Editing an antibody Fv against a bacterial DUF2750 protein

The target is a bacterial protein containing a DUF2750 domain. The site in question combines helical surfaces with neighboring loops and a little strand, and it mixes charged and hydrophobic side chains.

Target sequence: MSDPLDNIAQFTPEQRLSYLVKECILNKQVWILTDQDGCVMLNTEDEDCTPVWPNEDFAKAWATGDWSECEPKAIDLKTWHSRWTQGLEDDDVAIAVFPSENEEGLVISAQEFDFELKTKARK

The binder is an antibody Fv, starting from: VH: QVQLQESGPGLVKPSQTLSLTCSFSGFSLSEDFVVVGWIRQPSGKGLEWLAYIAGNDYAEYNPSLKSRLTISKDTSKNQVSLKITSVTAADTAVYFCARAKLLNLDYWGQGTLVTVSS VL: DIQMTQSTSSLSASVGDRVTITCRASQRIGKNFAWYQQKPGKAVKLLIYYASTLQSGVPSRFSGSGSGTDYTLTISSLQQEDFATYFCQQTAKLPFTFGQGTKLEIK

The two are predicted to dock like this:
């Protein structure tokens, strides 16, 4: 049987977003990385973004090198919808979708990520 | 071959309820990142977003119109409907349904004109 | 509401011209921005999404740029079929507002 992690390594950027959204809904939380100054920020040529992951293990796996002292943190989905989405939008910070060592993934707005979570949620 | 087609009454009297149906093919509301929505355009004017609906019945409305709007779906028929209550002449417009993927309106219907007149 | 302003409502140009259409957001929207083309009697077409990504099937003479609040659609060599009305839209914050449109007319 193939390892589920082997399948994820072959995911397209859209498939990584789909996986992220489904896992966040299933587990009712969004995983970020934090340091002593707050949540980790990635600066691209075009925009600032904060990375998010489906679970703790993926966040830990990414936290190497310059980020090795960062700690994974779970934000419950209710708090994400009510406070984090607005906070990130107010600070003009986008979402880096489920990055890995070899793939940075999509960059989408906090509002779009929030919308996608709502369109997949169970009633 | 994604296609969407609007149907509506053509003429509606003031104070009545305007009902619109969007019939679509070539995709399903169960697909990832897909919603169907409604946009309108009064004659010679710009586009106004009205509402989106997702496969799980999650809906968003333009806040300025929310008290008068209801969007719904019938998944078995691949249809989305919009109702606008208490119409006035200001609701006269061409009404479009469209698919959004990741909030980008990548396929639109041809539009249907609705005139609100006595 | 985020207001999207297309300062030019009408623009005249000739086939072969380079044309630039602008759109400005009343607050920062990042890359949550798209361009649409409308012709009478035809379905509206998505041209550019995420500010600069060309939609599949759209000719490469179309390009988009911008981030933050100021956005530009460029047509590098205008063709007869490009005479249309062009709308911008933001998707950063509800309601997802459109610009008023820029009509591109034959000179």
């Amino acid at each position: 049987m193939s390892d589920p992690l082997d399948n994820i390594a072959q995911f397209t950027p859209e498939q990584r977003l789909s996986y992220l959204v489904k896992e966040c809904i299933l587990n009712k939380q969004v995983w970020i990385l934090t340091d002593q100054d707050g949540c980790v920020m990635l600066n691209t040529e075009d925009e600032d973004c904060t990375p998010v992951w489906p679970n703790e293990d993926f966040a830990k796996a990414w936290a190497t090198g310059d980020w090795s002292e960062c700690e994974p943190k779970a934000i419950d989905l209710k708090t994400w919808h009510s406070r984090w989405t607005q906070g990130l939008e107010d600070d003009d910070v986008a979402i880096a979708v489920f990055p890995s060592e070899n793939e940075e993934g999509l960059v989408i707005s906090a509002q779009e990520f929030d919308f996608e979570l709502k369109t997949k949620a169970r009633k | 071959q994604v296609q969407l087609q609007e149907s509506g009454p053509g003429l509606v009297k003031p104070s009545q309820t305007l009902s619109l149906t969007c019939s679509f093919s070539g995709f399903s509301l169960s697909e990832d990142f897909v919603v169907v929505g409604w946009i309108r355009q009064p004659s010679g004017k710009g586009l106004e977003w009205l509402a989106y609906i997702a496969g799980n019945d999650y809906a968003e409305y333009n806040p300025s119109l929310k008290s008068r709007l209801t969007i719904s779906k019938d998944t078995s028929k691949n249809q989305v409907s919009l109702k606008i209550t208490s119409v006035t002449a200001a609701d006269t417009a061409v009404y479009f349904c469209a698919r959004a993927k990741l909030l980008n309106l990548d396929y639109w219907g041809q539009g249907t004109l609705v005139t609100v007149s006595s | 509401d985020i207001q999207m302003t297309q300062s030019t409502s009408s623009l005249s140009a000739s086939v072969g011209d380079r044309v630039t259409i602008t759109c400005r957001a009343s607050q920062r929207i990042g890359k949550n921005f798209a361009w649409y083309q409308q012709k009478p009697g035809k379905a509206v077409k998505l041209l550019i999404y995420y500010a600069s990504t060309l939609q599949s099937g759209v000719p490469s003479r179309f390009s988009g740029s911008g981030s933050g609040t100021d956005y530009t659609l460029t047509i590098s060599s205008l063709q007869q079929e490009d005479f249309a009305t062009y709308f911008c839209q933001q998707t950063a914050k509800l309601p997802f507002t459109f610009g008023q449109g820029t009509k591109l007319e034959i000179k």

Binder residues carry the prefix H: for the heavy chain or L: for the light chain, and target residues have no prefix. Numbering runs sequentially along each chain. All structures and binding outcomes here come from computation, not measurement. Each candidate is made from the best design so far, called the current lead.

1. The edit is L:Tyr50 to Trp, in CDR-L2. Of the starting design and this candidate, neither is predicted to be the better binder. The tyrosine only grazes the target's Ile108, while the larger indole rests against Leu106 in the same loop. This hydrophobic contact brings no evident benefit, and the starting design remains the current lead.

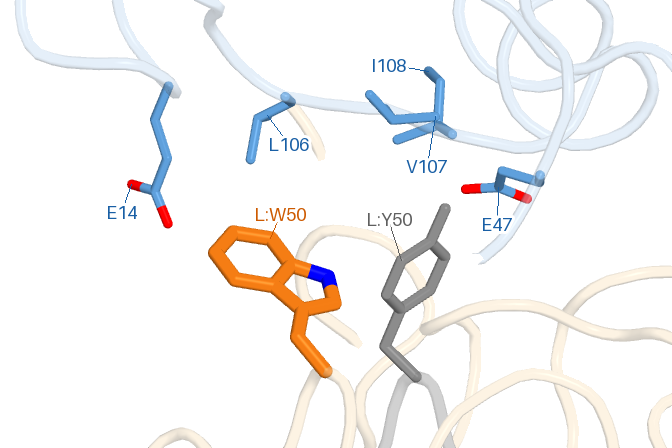
L:Tyr50 to Trp, with the old side chain in gray, the new one in orange, and target residues including Leu106 and Ile108 in blue. Throughout, dashed lines are the polar contacts of just the one model drawn; the discussion ignores those that don't recur across predictions.

2. The edit is L:Tyr50 to His. Modelling suggests that it leaves affinity about where it was. The smaller ring finds no lasting partner, and elsewhere H:Lys101 loses its salt bridge to Glu14. With three different rings faring alike, this position seems to contribute little here. Tyrosine stays.

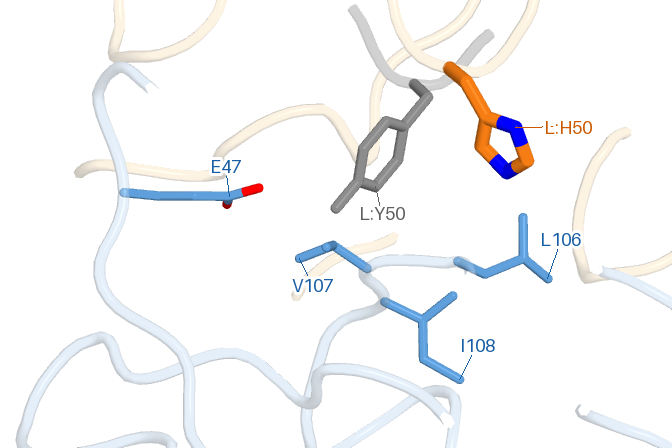
L:Tyr50 to His, near the target's Glu47, Leu106 and Ile108.

3. The edit is L:Ala92 to Ser, in CDR-L3. Computationally, this candidate binds more favorably than the current lead. Alanine only brushes Glu89 and Gln111, whereas serine hydrogen-bonds to Glu89, a natural pairing of hydroxyl and carboxylate. L:Asn32 also gains a hydrogen bond to Glu89, and L:Tyr50 settles against Glu47 and Ile108, although the heavy chain gives up some contacts, including the Glu14 salt bridge. The gain may therefore reflect a broader resettling of the light chain. The serine is carried forward.

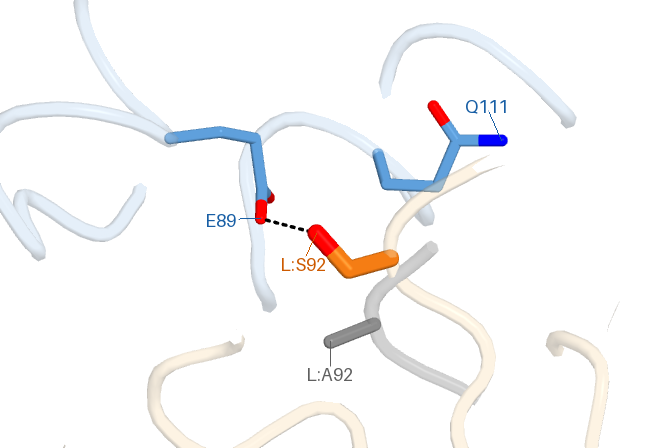
L:Ala92 to Ser, with the target's Glu89 and Gln111.

4. The edits are H:Phe33 to Lys, H:Tyr58 to Trp, L:Arg28 to Thr and L:Ser92 to His. With these in place, predicted binding falls sharply. In the current lead, H:Phe33 lies against Glu14, Leu17 and Glu116, H:Tyr58 meets Lys118 and Thr119, L:Arg28 pairs with Asp92, and L:Ser92 bonds to Glu89. The candidate cannot be placed reliably on the target, so its contacts are unknown. A charge beside Leu17 could be costly, but no single edit can be blamed, and none is kept.

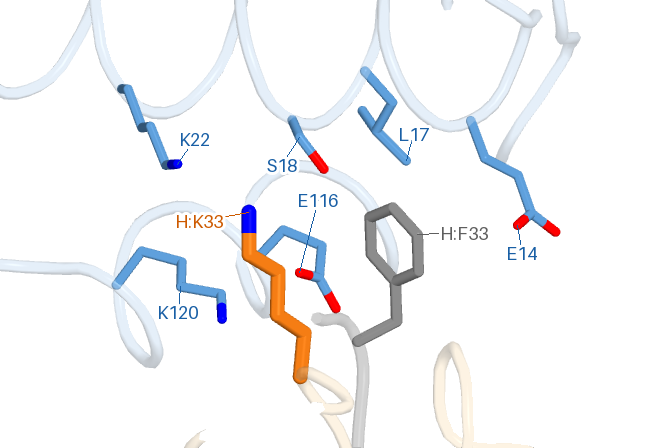
H:Phe33 to Lys, overlaid on the earlier design's pose, near the target's Glu14, Leu17 and Glu116.

5. The edits are L:Asn32 to Phe, in CDR-L1, and L:Leu94 to Phe, in CDR-L3. With both in place, the binder is predicted to outperform the current lead. L:Phe32 trades hydrogen bonds to Glu89 and Ser109 for packing against Ala94, Val107, Ile108 and Ser109. L:Phe94 reaches Gln111 and Phe115, where leucine had no stable contact. H:Tyr58 and H:Glu60 also close on Phe115, while L:Tyr50 loses its packing. Covering more nonpolar surface plausibly explains the gain, though the credit cannot be divided between the rings. Both join the current lead.

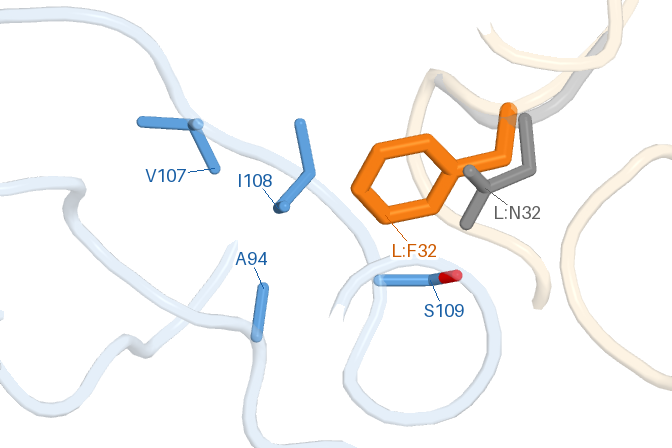
L:Asn32 to Phe, with the earlier binder overlaid on the candidate's pose, beside the target's Ala94, Val107, Ile108 and Ser109.

6. The edit is H:Lys101 to Tyr, in CDR-H3. Its computed effect on binding is neutral. In the current lead the lysine again forms a salt bridge with Glu14, a residue that tyrosine only skims. The bridge appears dispensable, perhaps because pairing charges barely repays the cost of taking them from water. The edit is not adopted.

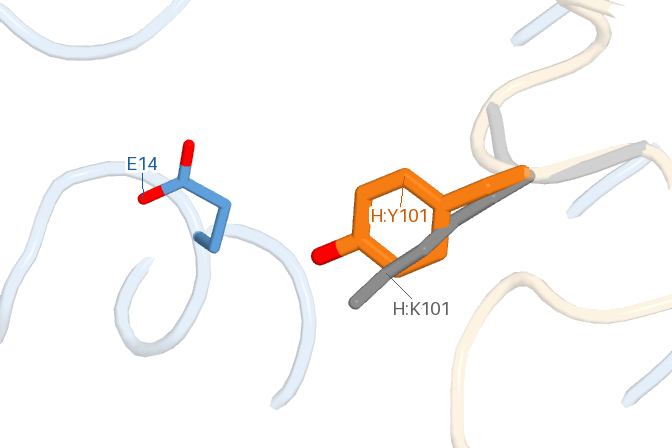
H:Lys101 to Tyr, next to the target's Glu14.

7. The edits are H:Asn56 to Tyr and L:Phe32 to Ile. Between this candidate and the current lead, the better predicted binder is the lead, by far. H:Asn56, in CDR-H2, hydrogen-bonds to the backbone of Lys118, Thr119 and Ala121 at the end of a helix, a job suited to a compact amide. Tyrosine probably cannot copy that geometry, and isoleucine may cover the Val107 patch less well. With no dependable pose for the candidate, both ideas remain conjecture. Both edits are dropped.

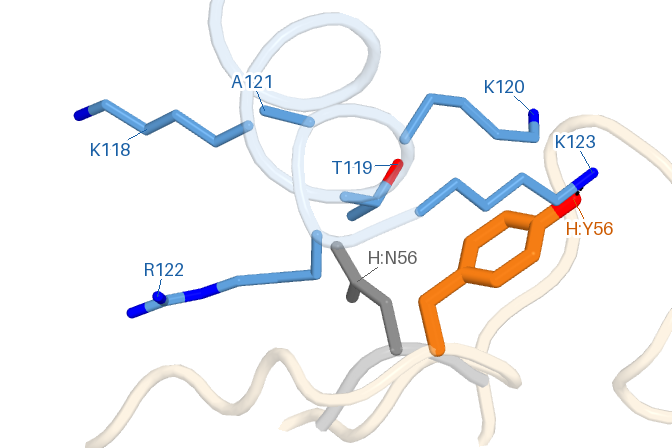
H:Asn56 to Tyr, alongside the target's Lys118 through Lys123.

8. The edits are L:Arg28 to Ser and L:Phe94 to Tyr. Modelling suggests that they leave affinity lower than before. Arginine and serine alike make only glancing contact with Asp92. L:Tyr94 keeps Gln111 but loses Phe115. Elsewhere L:Lys31 gains a salt bridge to Asp46, while L:Ser92 loses the backbone hydrogen bond it makes to Ser109 in the current lead. The added hydroxyl may disturb packing between the rings, although that edit is not tested alone. The lead stands.

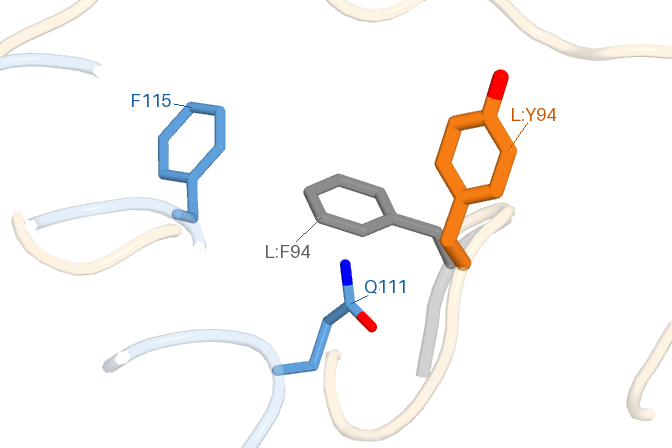
L:Phe94 to Tyr, with the target's Gln111 and Phe115.

9. The edits are H:Asp57 to Tyr, H:Glu60 to Tyr, H:Leu102 to Tyr and L:Lys31 to Arg. Computationally, this candidate binds far less favorably than the current lead. H:Tyr57 still touches Lys123 but cannot keep the aspartate's salt bridge. H:Tyr102 meets Glu14 and Leu17 instead of Glu112. H:Tyr60 stays on Phe115, and L:Arg31 stays on Asp46 while adding a backbone hydrogen bond to Glu47. H:Tyr58, however, leaves Phe115. Lost charge pairing and added bulk may both contribute, and the whole set is discarded.

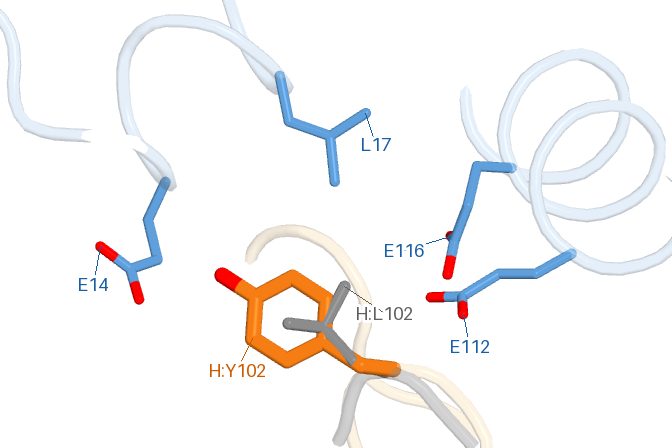
H:Leu102 to Tyr, among the target's Glu14, Leu17, Glu112 and Glu116.

10. The edit is L:Phe32 to Leu. With it in place, predicted binding falls. Leucine retains Ile108 and Ser109 but no longer reaches Ala94 or Val107, and light-chain hydrogen bonds around Asp46 and Glu47 rearrange. Hydrophobicity alone seems insufficient here: a flat ring spans this patch better than a shorter, branched chain. Phenylalanine stays.

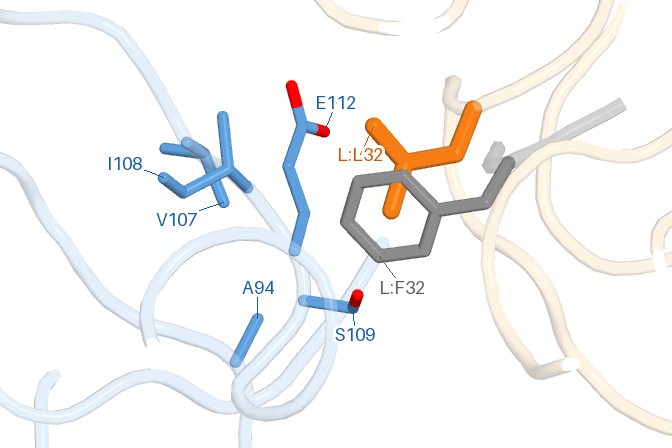
L:Phe32 to Leu, beside the target's Ala94, Val107, Ile108 and Ser109.

11. The edit is H:Leu102 to Asn. The resulting binder is expected to underperform the current lead by a wide margin. Leucine lies against Glu112, whereas asparagine hydrogen-bonds to Glu116. Although L:Phe96 gains contact with Gln111, H:Tyr58 and H:Glu60 both come away from Phe115, and L:Ser92 loses its bond to Ser109. One reading is that the contact at Glu112 helps seat the wider interface, and a new hydrogen bond cannot make up for it. The edit is rejected.

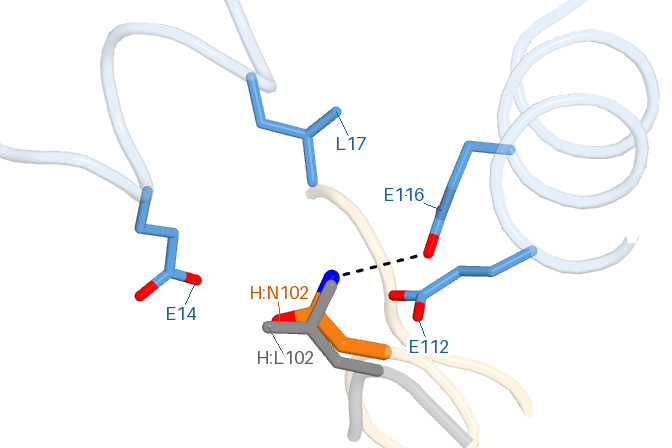
H:Leu102 to Asn, near the target's Glu112 and Glu116.

12. The edits are H:Glu31 to Ala, H:Tyr52 to Gly, H:Tyr58 to Arg and L:Phe94 to Met. Their computed effect on binding is strongly unfavorable. H:Glu31 hardly reaches Lys120, but H:Tyr52, H:Tyr58 and L:Phe94 all press against Phe115 in the current lead. No trustworthy pose emerges for the candidate. Dismantling that aromatic cluster is a likely cause, though the individual effects cannot be separated. Nothing is carried forward.

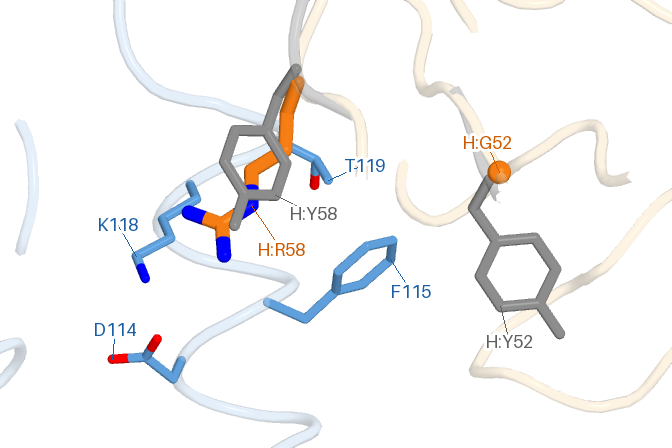
H:Tyr58 to Arg and H:Tyr52 to Gly, overlaid on the earlier design's pose, near the target's Phe115, Lys118 and Thr119.

13. The edit is L:Thr91 to Phe, in CDR-L3. Neither this candidate nor the current lead is predicted to bind better than the other. Both side chains sit at the fringe of Ser109, so the ring adds no real packing. Light-chain hydrogen bonds to Asp46, Glu47 and Ser109 disappear at no apparent cost. Threonine is retained.

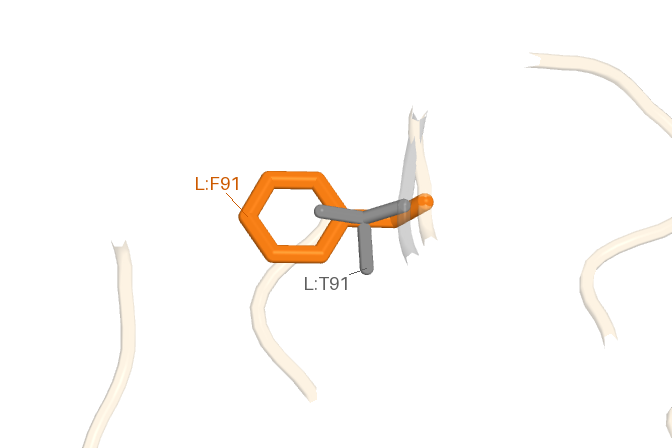
L:Thr91 to Phe, with no target residue near enough to be drawn.

14. The edits are L:Thr91 to Ser and L:Ser92 to Ala. Modelling suggests that affinity is essentially unchanged. L:Ser91 remains marginal to Ser109, while L:Ala92 loses the backbone bond to that residue and only brushes it, Glu89 and Gln111. The salt bridge from H:Asp57 to Lys123 also goes. The serine that helped in candidate 3 seems less important now, possibly because it no longer bonds to Glu89. The current lead is kept.

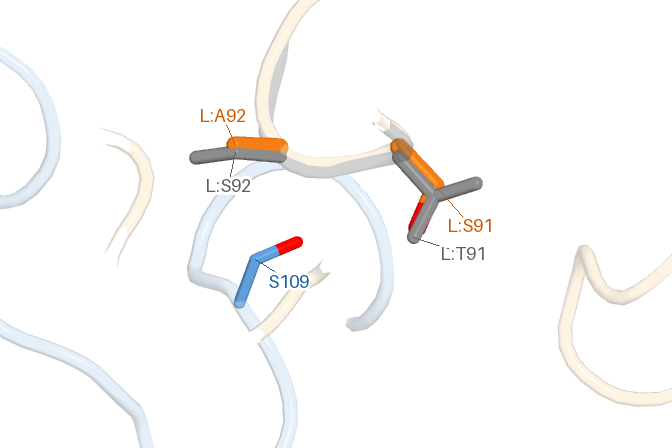
L:Ser92 to Ala and L:Thr91 to Ser, with the target's Ser109.

15. The edits are H:Phe33 to Leu, H:Lys101 to Tyr, H:Leu102 to Arg and L:Phe96 to Leu. Computationally, this candidate's binding compares favorably with the current lead's. H:Arg102 preserves the packing against Glu112, adds a salt bridge to it and reaches Leu106. H:Leu33 keeps Leu17 and Glu116 but releases Glu14 and Ser18, against which H:Tyr101 and H:Asp32, respectively, now rest. The lysine's salt bridge is gone, and neither L:Phe96 nor L:Leu96 steadily touches the target. Arginine's aliphatic stem and positive tip offer an appealing explanation, but no candidate isolates it. All four edits enter the current lead.

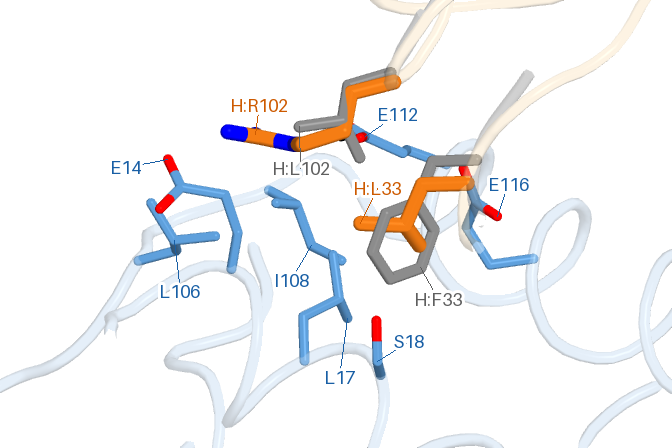
H:Phe33 to Leu and H:Leu102 to Arg, with the target's Leu17, Leu106, Glu112 and Glu116.

16. The edits are H:Gly55 to Asp, L:Phe32 to Asn, L:Phe33 to Leu and L:Ser92 to Ala. With these in place, predicted binding stays level. Positions H:55 and L:33 have no lasting target contact before or after, and L:Ala92 keeps the backbone bond to Ser109, which needs no hydroxyl. L:Asn32 gives up the ring's packing and only grazes Ser109 and Glu112, while contacts with Asp46 and Glu47 also lapse. The contacts do not explain why this costs so little, but L:Phe32 is evidently not essential in every setting. The current lead stands.

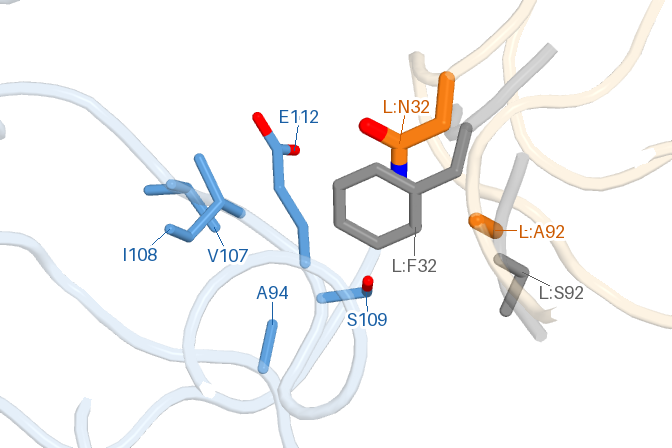
L:Phe32 to Asn and L:Ser92 to Ala, near the target's Ala94, Val107, Ser109 and Glu112.

17. The edits are H:Arg102 to Tyr and H:Leu103 to Tyr. With both in place, the binder is predicted to fall far short of the current lead. H:Tyr102 lies against Leu17, Leu106 and Ile108, abandoning Glu112 and its salt bridge. H:Tyr103 keeps leucine's contacts with Glu112 and Phe115 and adds hydrogen bonds to Glu116 and the Glu112 backbone, while H:Tyr101 leaves Glu14. The lost charge pair, or crowding from adjacent rings in CDR-H3, may outweigh the new contacts. Neither edit is kept.

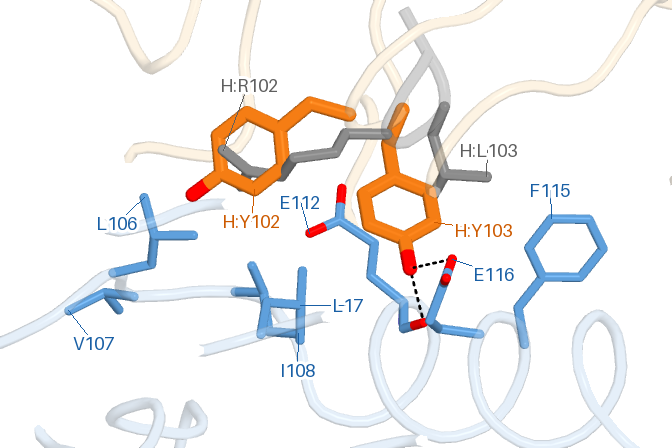
H:Arg102 to Tyr and H:Leu103 to Tyr, among the target's Leu17, Leu106, Glu112, Phe115 and Glu116.

The best design overall is candidate 15, which also inherits the edits of candidates 3 and 5. It is predicted to bind far better than the starting design, and its interface is modelled with confidence.

Final sequence: VH: QVQLQESGPGLVKPSQTLSLTCSFSGFSLSEDLVVVGWIRQPSGKGLEWLAYIAGNDYAEYNPSLKSRLTISKDTSKNQVSLKITSVTAADTAVYFCARAYRLNLDYWGQGTLVTVSS VL: DIQMTQSTSSLSASVGDRVTITCRASQRIGKFFAWYQQKPGKAVKLLIYYASTLQSGVPSRFSGSGSGTDYTLTISSLQQEDFATYFCQQTSKFPLTFGQGTKLEIK

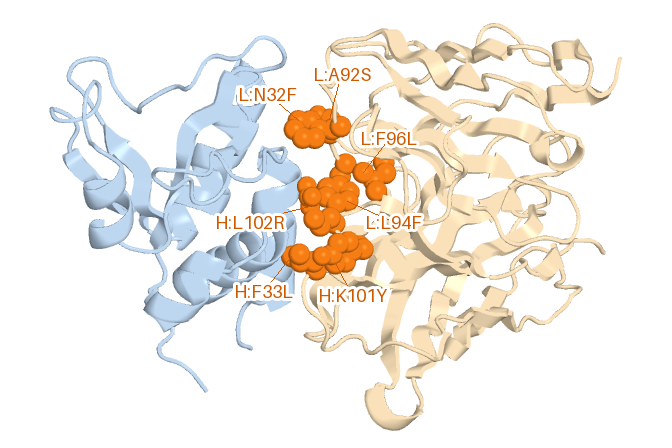
The whole final complex, with the target in pale blue, the binder in pale orange, and side chains that differ from the start as orange spheres.

The predictions favor a binder that surrounds the target's Phe115 with aromatic and aliphatic side chains, here H:Val35, H:Tyr52, H:Tyr58, H:Leu103 and L:Phe94. Around that core, the small amide of H:Asn56 bonds to the backbone at the helix end, H:Asp32 pairs with Lys22 and Lys120, and a hydrophobic residue at H:33 covers Leu17. At H:102 they favor a side chain that lies along Glu112: leucine serves, and the best design has arginine, which also complements the charge. At L:32, phenylalanine is preferred to leucine on the Ala94 and Val107 patch, though asparagine is tolerated in one combination.

Positions L:50, L:91 and H:101 appear permissive, and the value of serine at L:92 depends on its surroundings. The predictions argue against asparagine at H:102. Less directly, since the evidence comes from combined edits, they also disfavor tyrosine at H:56, H:102 or H:103, lysine at H:33, and disturbing the rings around Phe115. An extra hydrogen bond is not expected to strengthen binding when it comes at the expense of that central packing.